HicB-like antitoxin minibinder: mutant notes

The target was the HicB-like antitoxin of toxin-antitoxin system domain-containing protein from Parcubacteria group. HicB antitoxins typically neutralise a partner toxin, HicA. The binder was an 82-residue minibinder.

Target sequence: MKKTRIFTAIYKKVSGGYSTWIEEMPNVISEGKTRKEAERNIKDALSLMLETNFIMSMKDATGKVERSNIKVAA

Starting binder sequence: MPEEVFKELEELLEKQGDKHLVELVKKAEKAFEEGKEDELVKVLKKFNKKFEEAVKSGELPKDPKMNKARDKMMRVVIKELR

Co-folded model of the target and the binder:
């Protein structure tokens, strides 16, 4: 069974195109002149935010920490 | 220019009147310039949390221009943290 992370992009038609954000992370916001451009841009913005969170989490883990791998069913 | 990404975001946040977020960006800029990675990470995590809270509460609008400025700053910062 394959575990996936799914995010929901919201699109709002505005003058000159679309405004878009991630429902689960509403501070991830973008825009585009077309629906396709808005989708590409919000994917890029989401990827950046996820990378940023990952890197900052890794920097927190450079001190004295304990780690364990956990596995959960989707 | 690195300074420009911090200043652009500060100006946008100042226009919204969010004094706390402006101060966090200024602290991040100082930590970035001084090479203080631990302080930079600490400040940016607080900034991200407060920014998210402000958008959710309606204090900050869902503004693509503001978000682009934030993302420009984050791209510069995470390049140095890698």
């Amino acid at each position: 069974m394959k575990k996936t992370r799914i995010f929901t992009a919201i699109y709002k038609k505005v003058s000159g195109g679309y405004s878009t954000w991630i429902e689960e992370m509403p501070n991830v916001i973008s825009e585009g002149k077309t629906r396709k451009e808005a989708e590409r841009n919000i994917k890029d913005a989401l990827s950046l935010m996820l990378e940023t969170n990952f890197i900052m989490s890794m920097k927190d883990a450079t001190g004295k920490v304990e780690r364990s791998n956990i596995k959960v069913a989707a | 220019m690195p300074e420009e990404v911090f200043k652009e975001l500060e100006e946008l946040l100042e226009k919204q009147g969010d004094k706390h977020l402006v101060e966090l960006v200024k602290k991040a800029e100082k930590a970035f310039e001084e090479g203080k990675e631990d302080e930079l990470v600490k400040v940016l995590k607080k900034f991200n949390k407060k920014f998210e809270e402000a958008v959710k509460s309606g204090e900050l609008p869902k503004d693509p221009k503001m978000n682009k400025a934030r993302d420009k700053m984050m791209r510069v910062v995470i390049k140095e943290l890698r």

The structures and the changes in binding described here were all computed; none was measured.

The site on the target combined one long helix (A45 to D60) with neighbouring strands (S19, W21, I29 to E31) and a loop (P26 to V28). It offered greasy side chains such as L48, I55 and M56, alongside charged ones: E31, E51, K59 and D60. The starting binder met it with helices 3 and 4 and the loop between them. Helix 3 put F51, E52 and V55 against the target's N27, and E37 in a salt bridge with the target's K59. On helix 4, R70 hydrogen-bonded to the backbone of the target's N27, while I78 and L81 lay along the target's helix.

Each mutant was compared with the baseline, the best design up to that point.

1. Had the binder taken on P64R and R70N, both on helix 4, the predicted result would have been a large loss of binding. In the baseline, P64 lay against the target's I29, S30 and E31, and R70 held the backbone of N27. The mutant's pose was too uncertain to read new contacts. Asparagine is shorter than arginine and uncharged, so that hold may have been lost, but the two swaps can't be separated. The baseline stayed as it was.

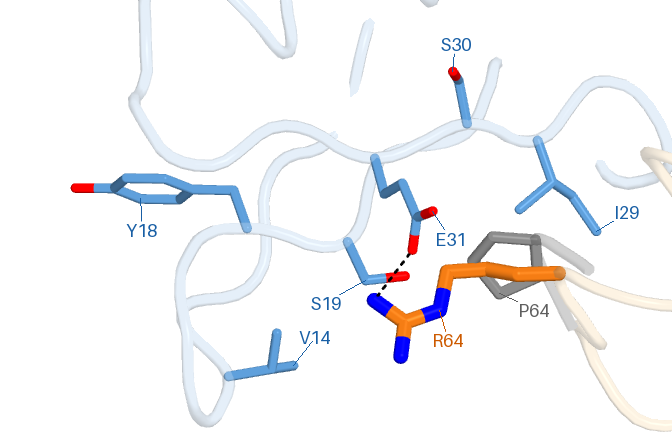
Close-up of P64R, with the old side chain in gray, the new one in orange and the target's residues, including I29, S30 and E31, in blue. Here and below, any dashes link polar atoms that lie close in one sampled model; the text goes by what most predictions agree on, which may be fewer bonds.

2. Given F51N on helix 3 and R75L on helix 4, the mutant was expected to equal the baseline. F51 had rested on the target's N27, which N51 only grazed. L75 kept the contact R75 had made with the target's L48, perhaps because both side chains offer carbon-rich surface. The binder's V55 also reached P26. Neither swap was carried forward.

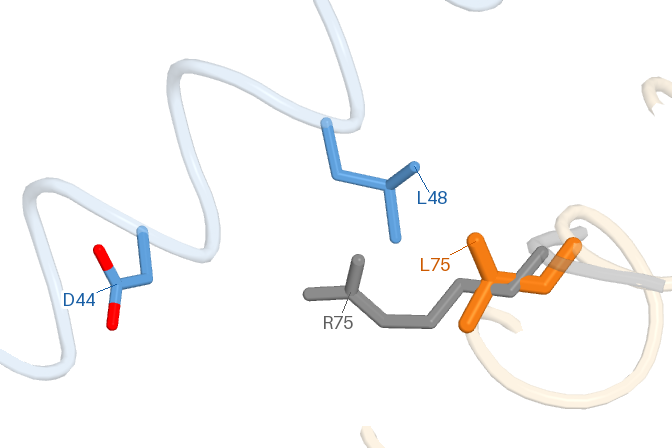
Close-up of R75L near the target's D44 and L48.

3. Consequence of E37Q on helix 3 with K62L in the loop: severely weakened binding, as modelled. E37 had paired with the target's K59, and K62 had lain over W21 and I29. Glutamine has no charge to offer K59, which may have contributed. The new pose wasn't reliable enough to show more, or to divide the blame. The baseline was kept.

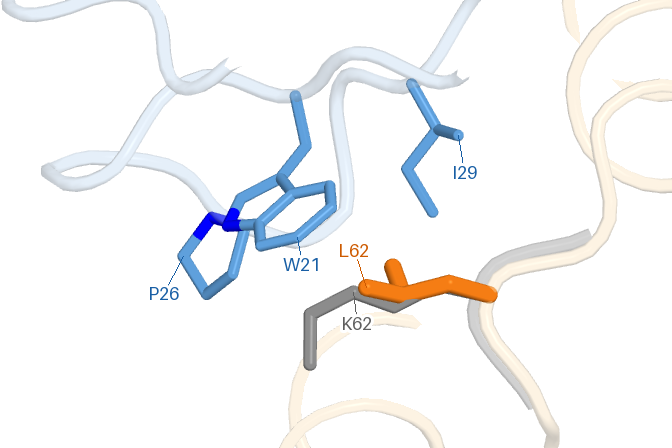
Close-up of K62L, the variant laid onto the earlier design's pose, near the target's W21, P26 and I29.

4. M74L binding outlook: likely positive, by prediction. On helix 4, M74 had only brushed the target's T52 and M56, whereas L74 settled against M49 and T52. This was a lone swap, so the gain belonged to it, even though F51 lost N27 and L81 lost I55. Leucine probably suited the greasy surface of M49. M74L was carried forward into the new baseline.

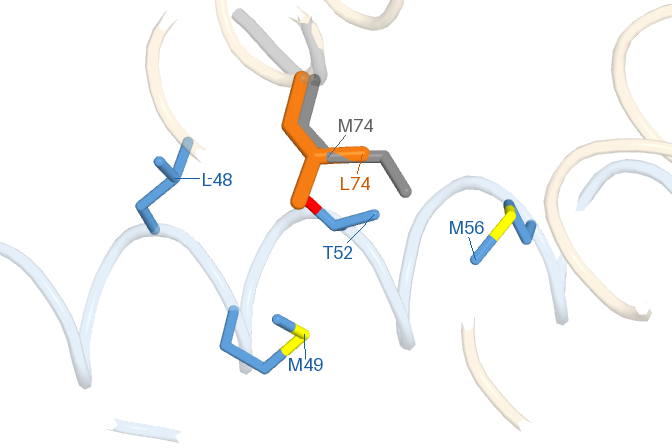
Close-up of M74L near the target's L48, M49, T52 and M56.

5. The next mutant carried E52A on helix 3 and K62F in the loop, and was predicted to underperform the baseline by a wide margin. A52 still touched the target's N27. F62 left W21 and I29 for S19 and E31, and P64 lost I29 and S30. A large aromatic ring beside a polar and a charged residue may have been a poor match, though E52A could have contributed. Neither swap was kept.

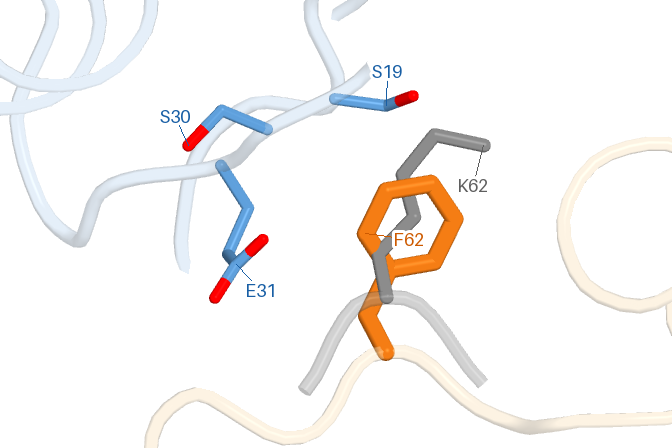
Close-up of K62F, the old binder laid onto the new pose, near the target's S19, S30 and E31.

6. Scored R70Q, on helix 4. Verdict: a predicted loss. R70 had hydrogen-bonded to the backbone of the target's N27 and lain against M49; Q70 made only slight contact with either. Glutamine is shorter and uncharged, which probably weakened the hold. N67 picked up a hydrogen bond to N27's backbone, and F51 regained N27, evidently without making up the difference. R70 stayed.

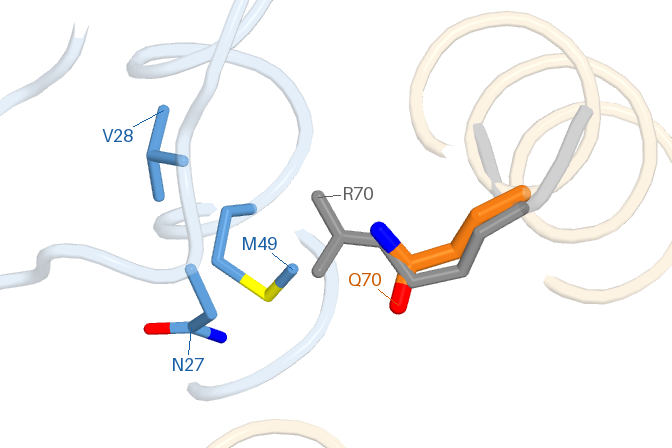
Close-up of R70Q near the target's N27, V28 and M49.

7. Had the binder taken on L44V and E52L, both on helix 3, the predicted result would have been an improvement in binding. V44 kept L44's contact with the target's M56. E52 had touched N27 alone, while L52 covered P26 as well. Trading a charge for a greasy side chain beside proline probably helped, but the swaps weren't tested apart. Both were carried forward, joining M74L in the baseline.

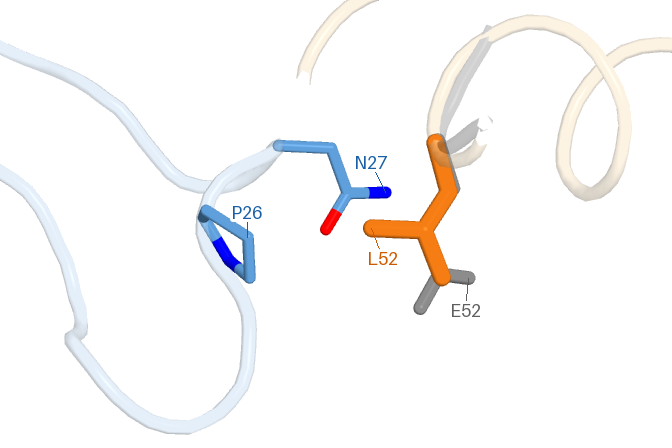
Close-up of E52L near the target's P26 and N27.

8. Given K45E on helix 3, the mutant was expected to equal the baseline. K45 had formed a salt bridge with the target's D60 and touched M56. E45 stayed near both, now with its negative charge close to D60's. Reversing the charge should have hurt if that salt bridge mattered much, so it probably carried little weight. K45 remained for the time being.

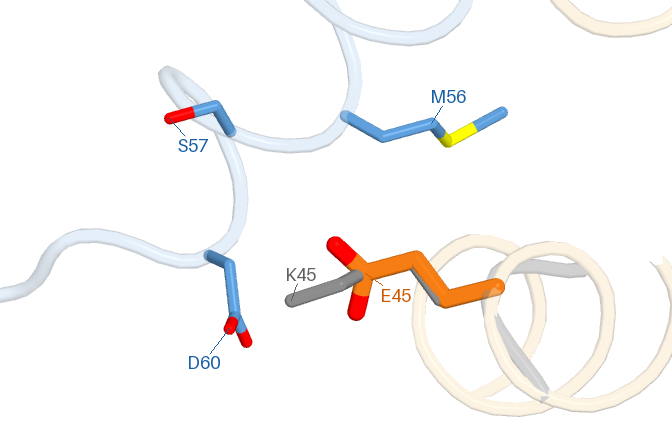
Close-up of K45E near the target's M56, S57 and D60.

9. Consequence of V41I on helix 3 with I78K on helix 4: weakened binding, by prediction. I41 held V41's contacts with the target's M56 and K59. I78 had sat on E51, T52 and I55; K78 reached L48 and I55 and formed a salt bridge with E51. L81 lost M56. The new charge pairing evidently didn't rescue the pair, but which swap cost more is unknown. Neither was adopted.

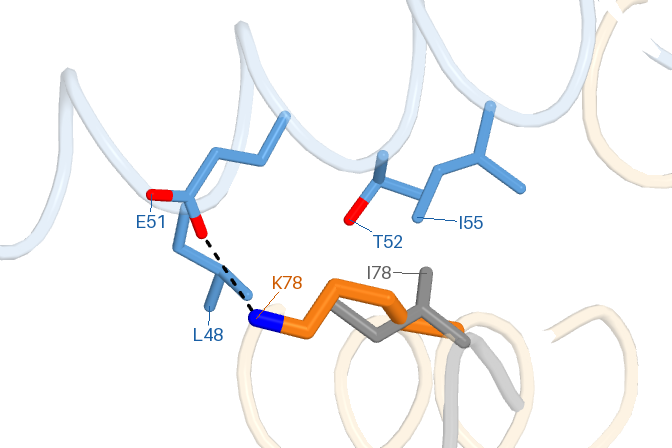
Close-up of I78K near the target's L48, E51, T52 and I55.

10. K45S and N67G binding outlook: likely positive, by prediction. On helix 3, S45 gave up the salt bridge with the target's D60 and only skimmed M56. On helix 4, G67 lost N67's hydrogen bond to the backbone of I29 and nearly all its contact there. K68 did gain contact with E31, but the contacts as a whole don't explain the gain, nor which swap brought it. Both were carried forward into the baseline.

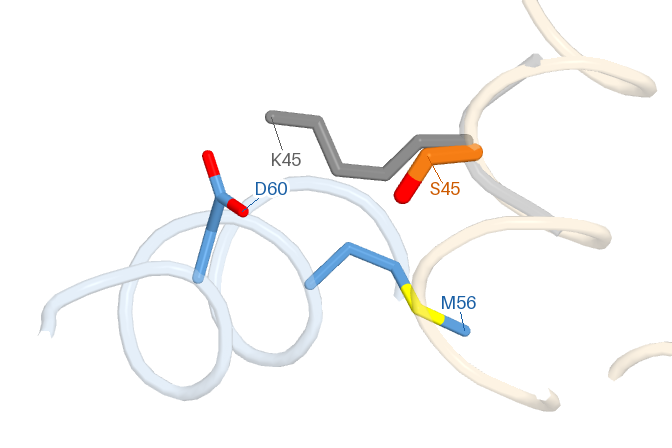
Close-up of K45S near the target's M56 and D60.

11. The next mutant carried D71S and I78K, both on helix 4, and was predicted to underperform the baseline. D71 had rested on the target's L48, which S71 scarcely met. K78 again formed a salt bridge with E51, keeping I55 but losing T52. P64 also came away from I29 and S30, and L81 from M56. Serine's smaller size may explain the thinner contact at 71, but the swaps can't be told apart. The baseline was unchanged.

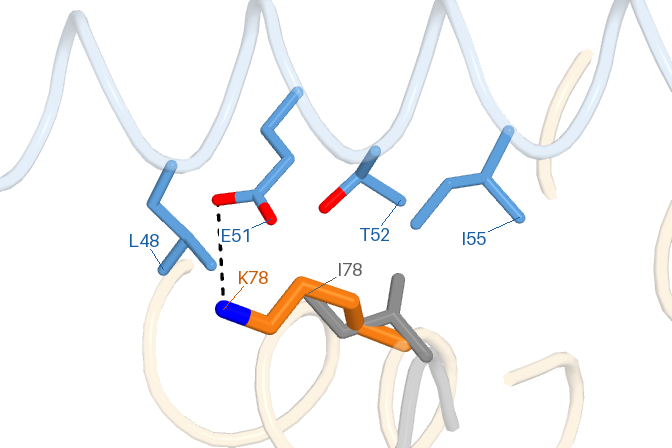
Close-up of I78K, made alongside D71S, near the target's L48, E51, T52 and I55.

12. Scored R70Q again, now on the newer baseline. Verdict: neutral, as predicted. This time Q70 kept the hydrogen bond to the backbone of the target's N27 and lost only M49. Meanwhile L52 reached M25 and L74 reached L48. Glutamine is polar enough to hydrogen-bond, and keeping that bond may be why the swap cost less here than before. R70 was retained.

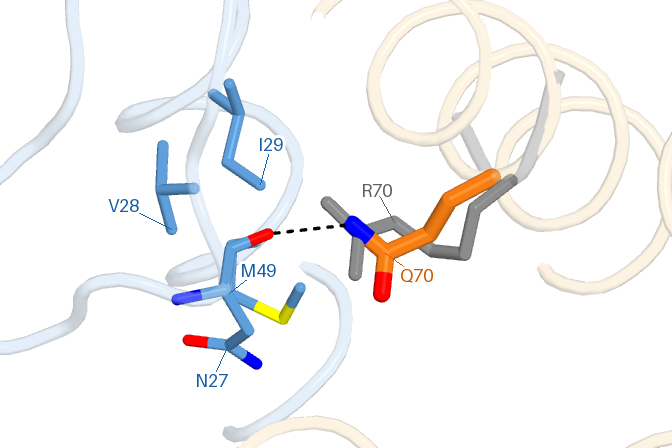
Close-up of R70Q on the newer baseline, near the target's N27, V28, I29 and M49.

13. Had the binder taken on F51A on helix 3 and M66L on helix 4, the predicted result would have been a loss of binding. F51 had lain on the target's N27; A51 hardly reached it, as expected of so small a side chain. Position 66 had no steady target contact before or after. The lost ring is the likelier cause, though M66L wasn't ruled out. Neither swap was kept.

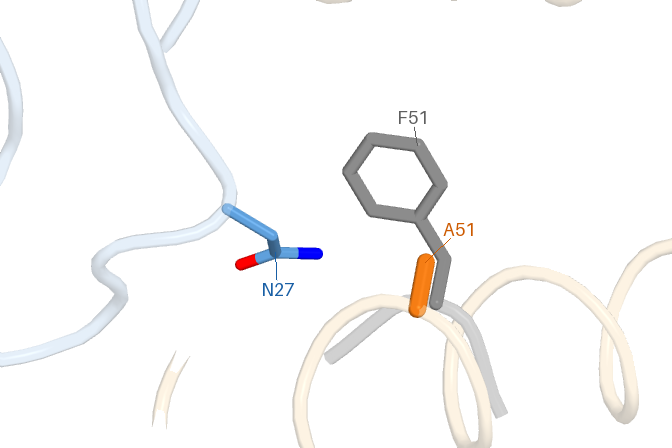
Close-up of F51A near the target's N27.

14. Given S45E on helix 3 and R70Q on helix 4, the mutant was expected to equal the baseline. E45 gained contact with the target's M56 but brought a like charge near D60. Q70 again kept its hydrogen bond to N27's backbone while losing M49. L74 moved from T52 to L48. The small gains and losses may simply have balanced. The baseline stood.

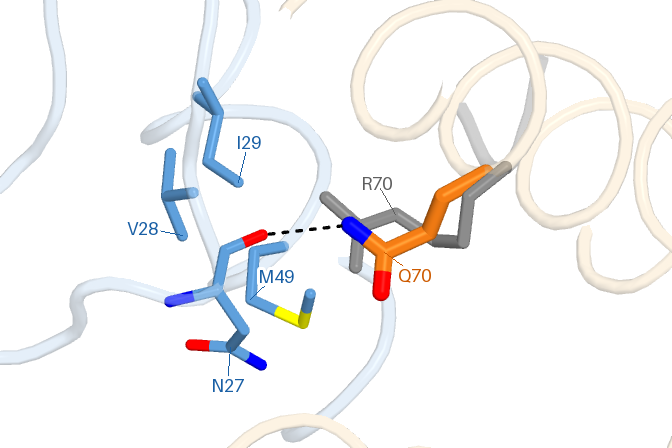
Close-up of R70Q, made alongside S45E, near the target's N27, V28, I29 and M49.

15. Consequence of E11R on helix 1 with L60Y in the loop: weakened binding, by prediction. Neither position had a steady target contact before or after. K62 gained I29 and L74 gained L48, so the contacts don't account for the loss. The baseline was left alone.

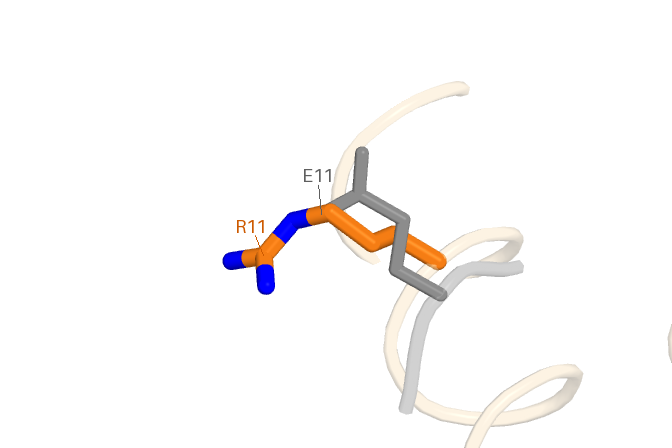
Close-up of E11R, with no target residue close enough to be drawn.

16. S45E and I78K binding outlook: likely neutral, by prediction. E45 rested on the target's M56. K78 formed its salt bridge with E51 and touched L48 and I55, but gave up T52. V41 lost K59 and R70 lost M49, while N48 gained M49. The new charge pairing may have offset the lost greasy contact. Neither swap was adopted.

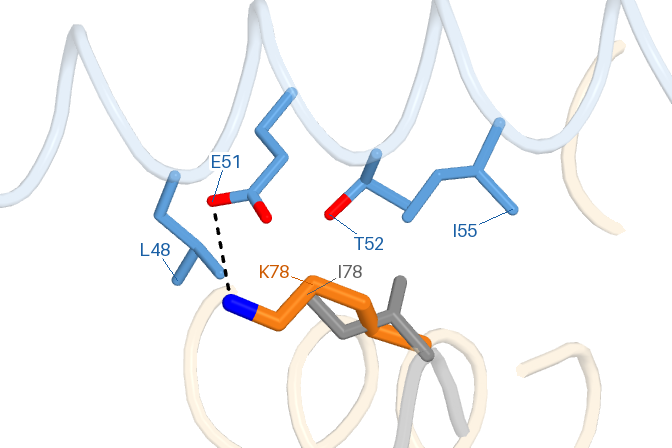
Close-up of I78K, made alongside S45E, near the target's L48, E51, T52 and I55.

17. The next mutant carried L60Y alone, and was predicted to underperform the baseline. Y60, like L60, had no steady contact with the target, and K62 and L74 made the same gains as when E11R was present. L60Y was therefore enough for a loss without E11R. Tyrosine's bulk and polarity may have disturbed the binder's own loop, but the contacts can't confirm it. L60 stayed.

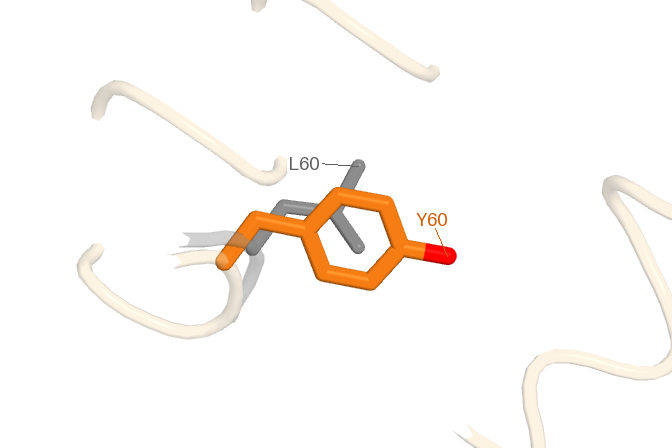
Close-up of L60Y, with no target residue close enough to be drawn.

18. Scored L52Q and V55L, both on helix 3. Verdict: a large predicted loss. Q52 still touched the target's P26 and N27, but with a polar side chain in place of a greasy one. L55 shifted from P26 to N27 and I29, and P64 lost I29. The bulkier leucine may have disturbed the packing there, but the swaps weren't separated. Neither was kept.

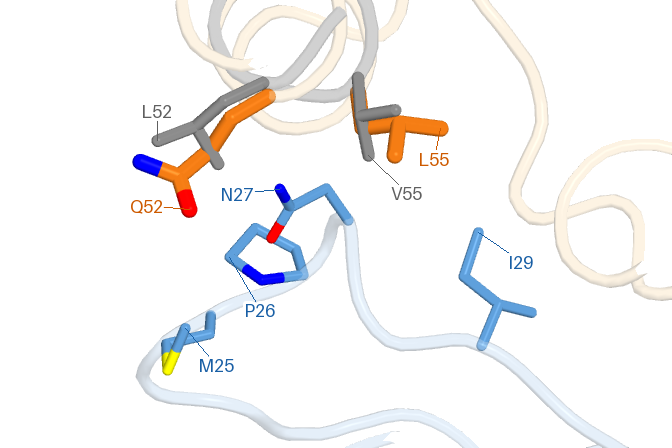
Close-up of L52Q and V55L near the target's M25, P26, N27 and I29.

The baseline left standing was therefore the mutant from paragraph 10, carrying L44V, K45S, E52L, N67G and M74L. It was predicted to bind far better than the starting design, with a confident modelled interface.

Final binder sequence: MPEEVFKELEELLEKQGDKHLVELVKKAEKAFEEGKEDELVKVVSKFNKKFLEAVKSGELPKDPKMGKARDKMLRVVIKELR

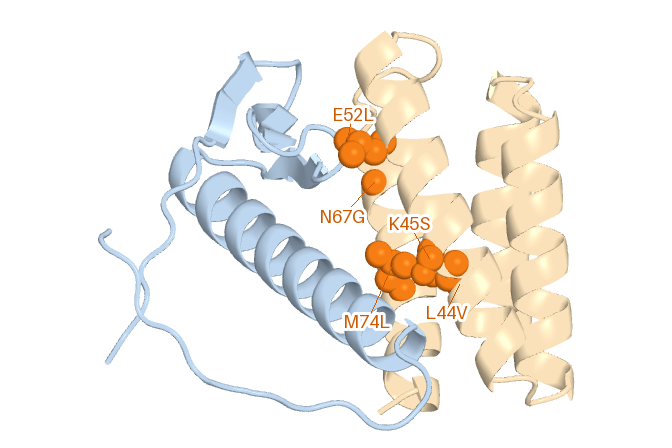
The whole final complex, with the target in pale blue, the binder in pale orange and the side chains that differ from the start as orange spheres.

What this target wants from a binder

The predictions favored greasy side chains where the target's surface is greasy. Leucine at 74, against M49 and T52, had the clearest support because it was tested alone. Leucine at 52, over P26 and N27, fared well, while alanine and glutamine there appeared only in losing pairs. Valine at 55 looked worth keeping, as did phenylalanine at 51, though F51N with R75L cost nothing.

Position 70 needed a side chain able to hold the backbone of N27: arginine was the safer choice, and glutamine sufficed only when it kept that bond. E37 opposite K59, P64 by I29 to E31, and K62 over W21 are best left alone, though each was tested only in pairs. Position 45 tolerated lysine, glutamate or serine, so pairing with D60 seemed dispensable. Lysine at 78 never beat isoleucine, despite its salt bridge with E51.

The predictions advised against tyrosine at 60, even though that residue doesn't touch the target. They also warned against counting contacts alone: K45S with N67G gave up several and still came out ahead.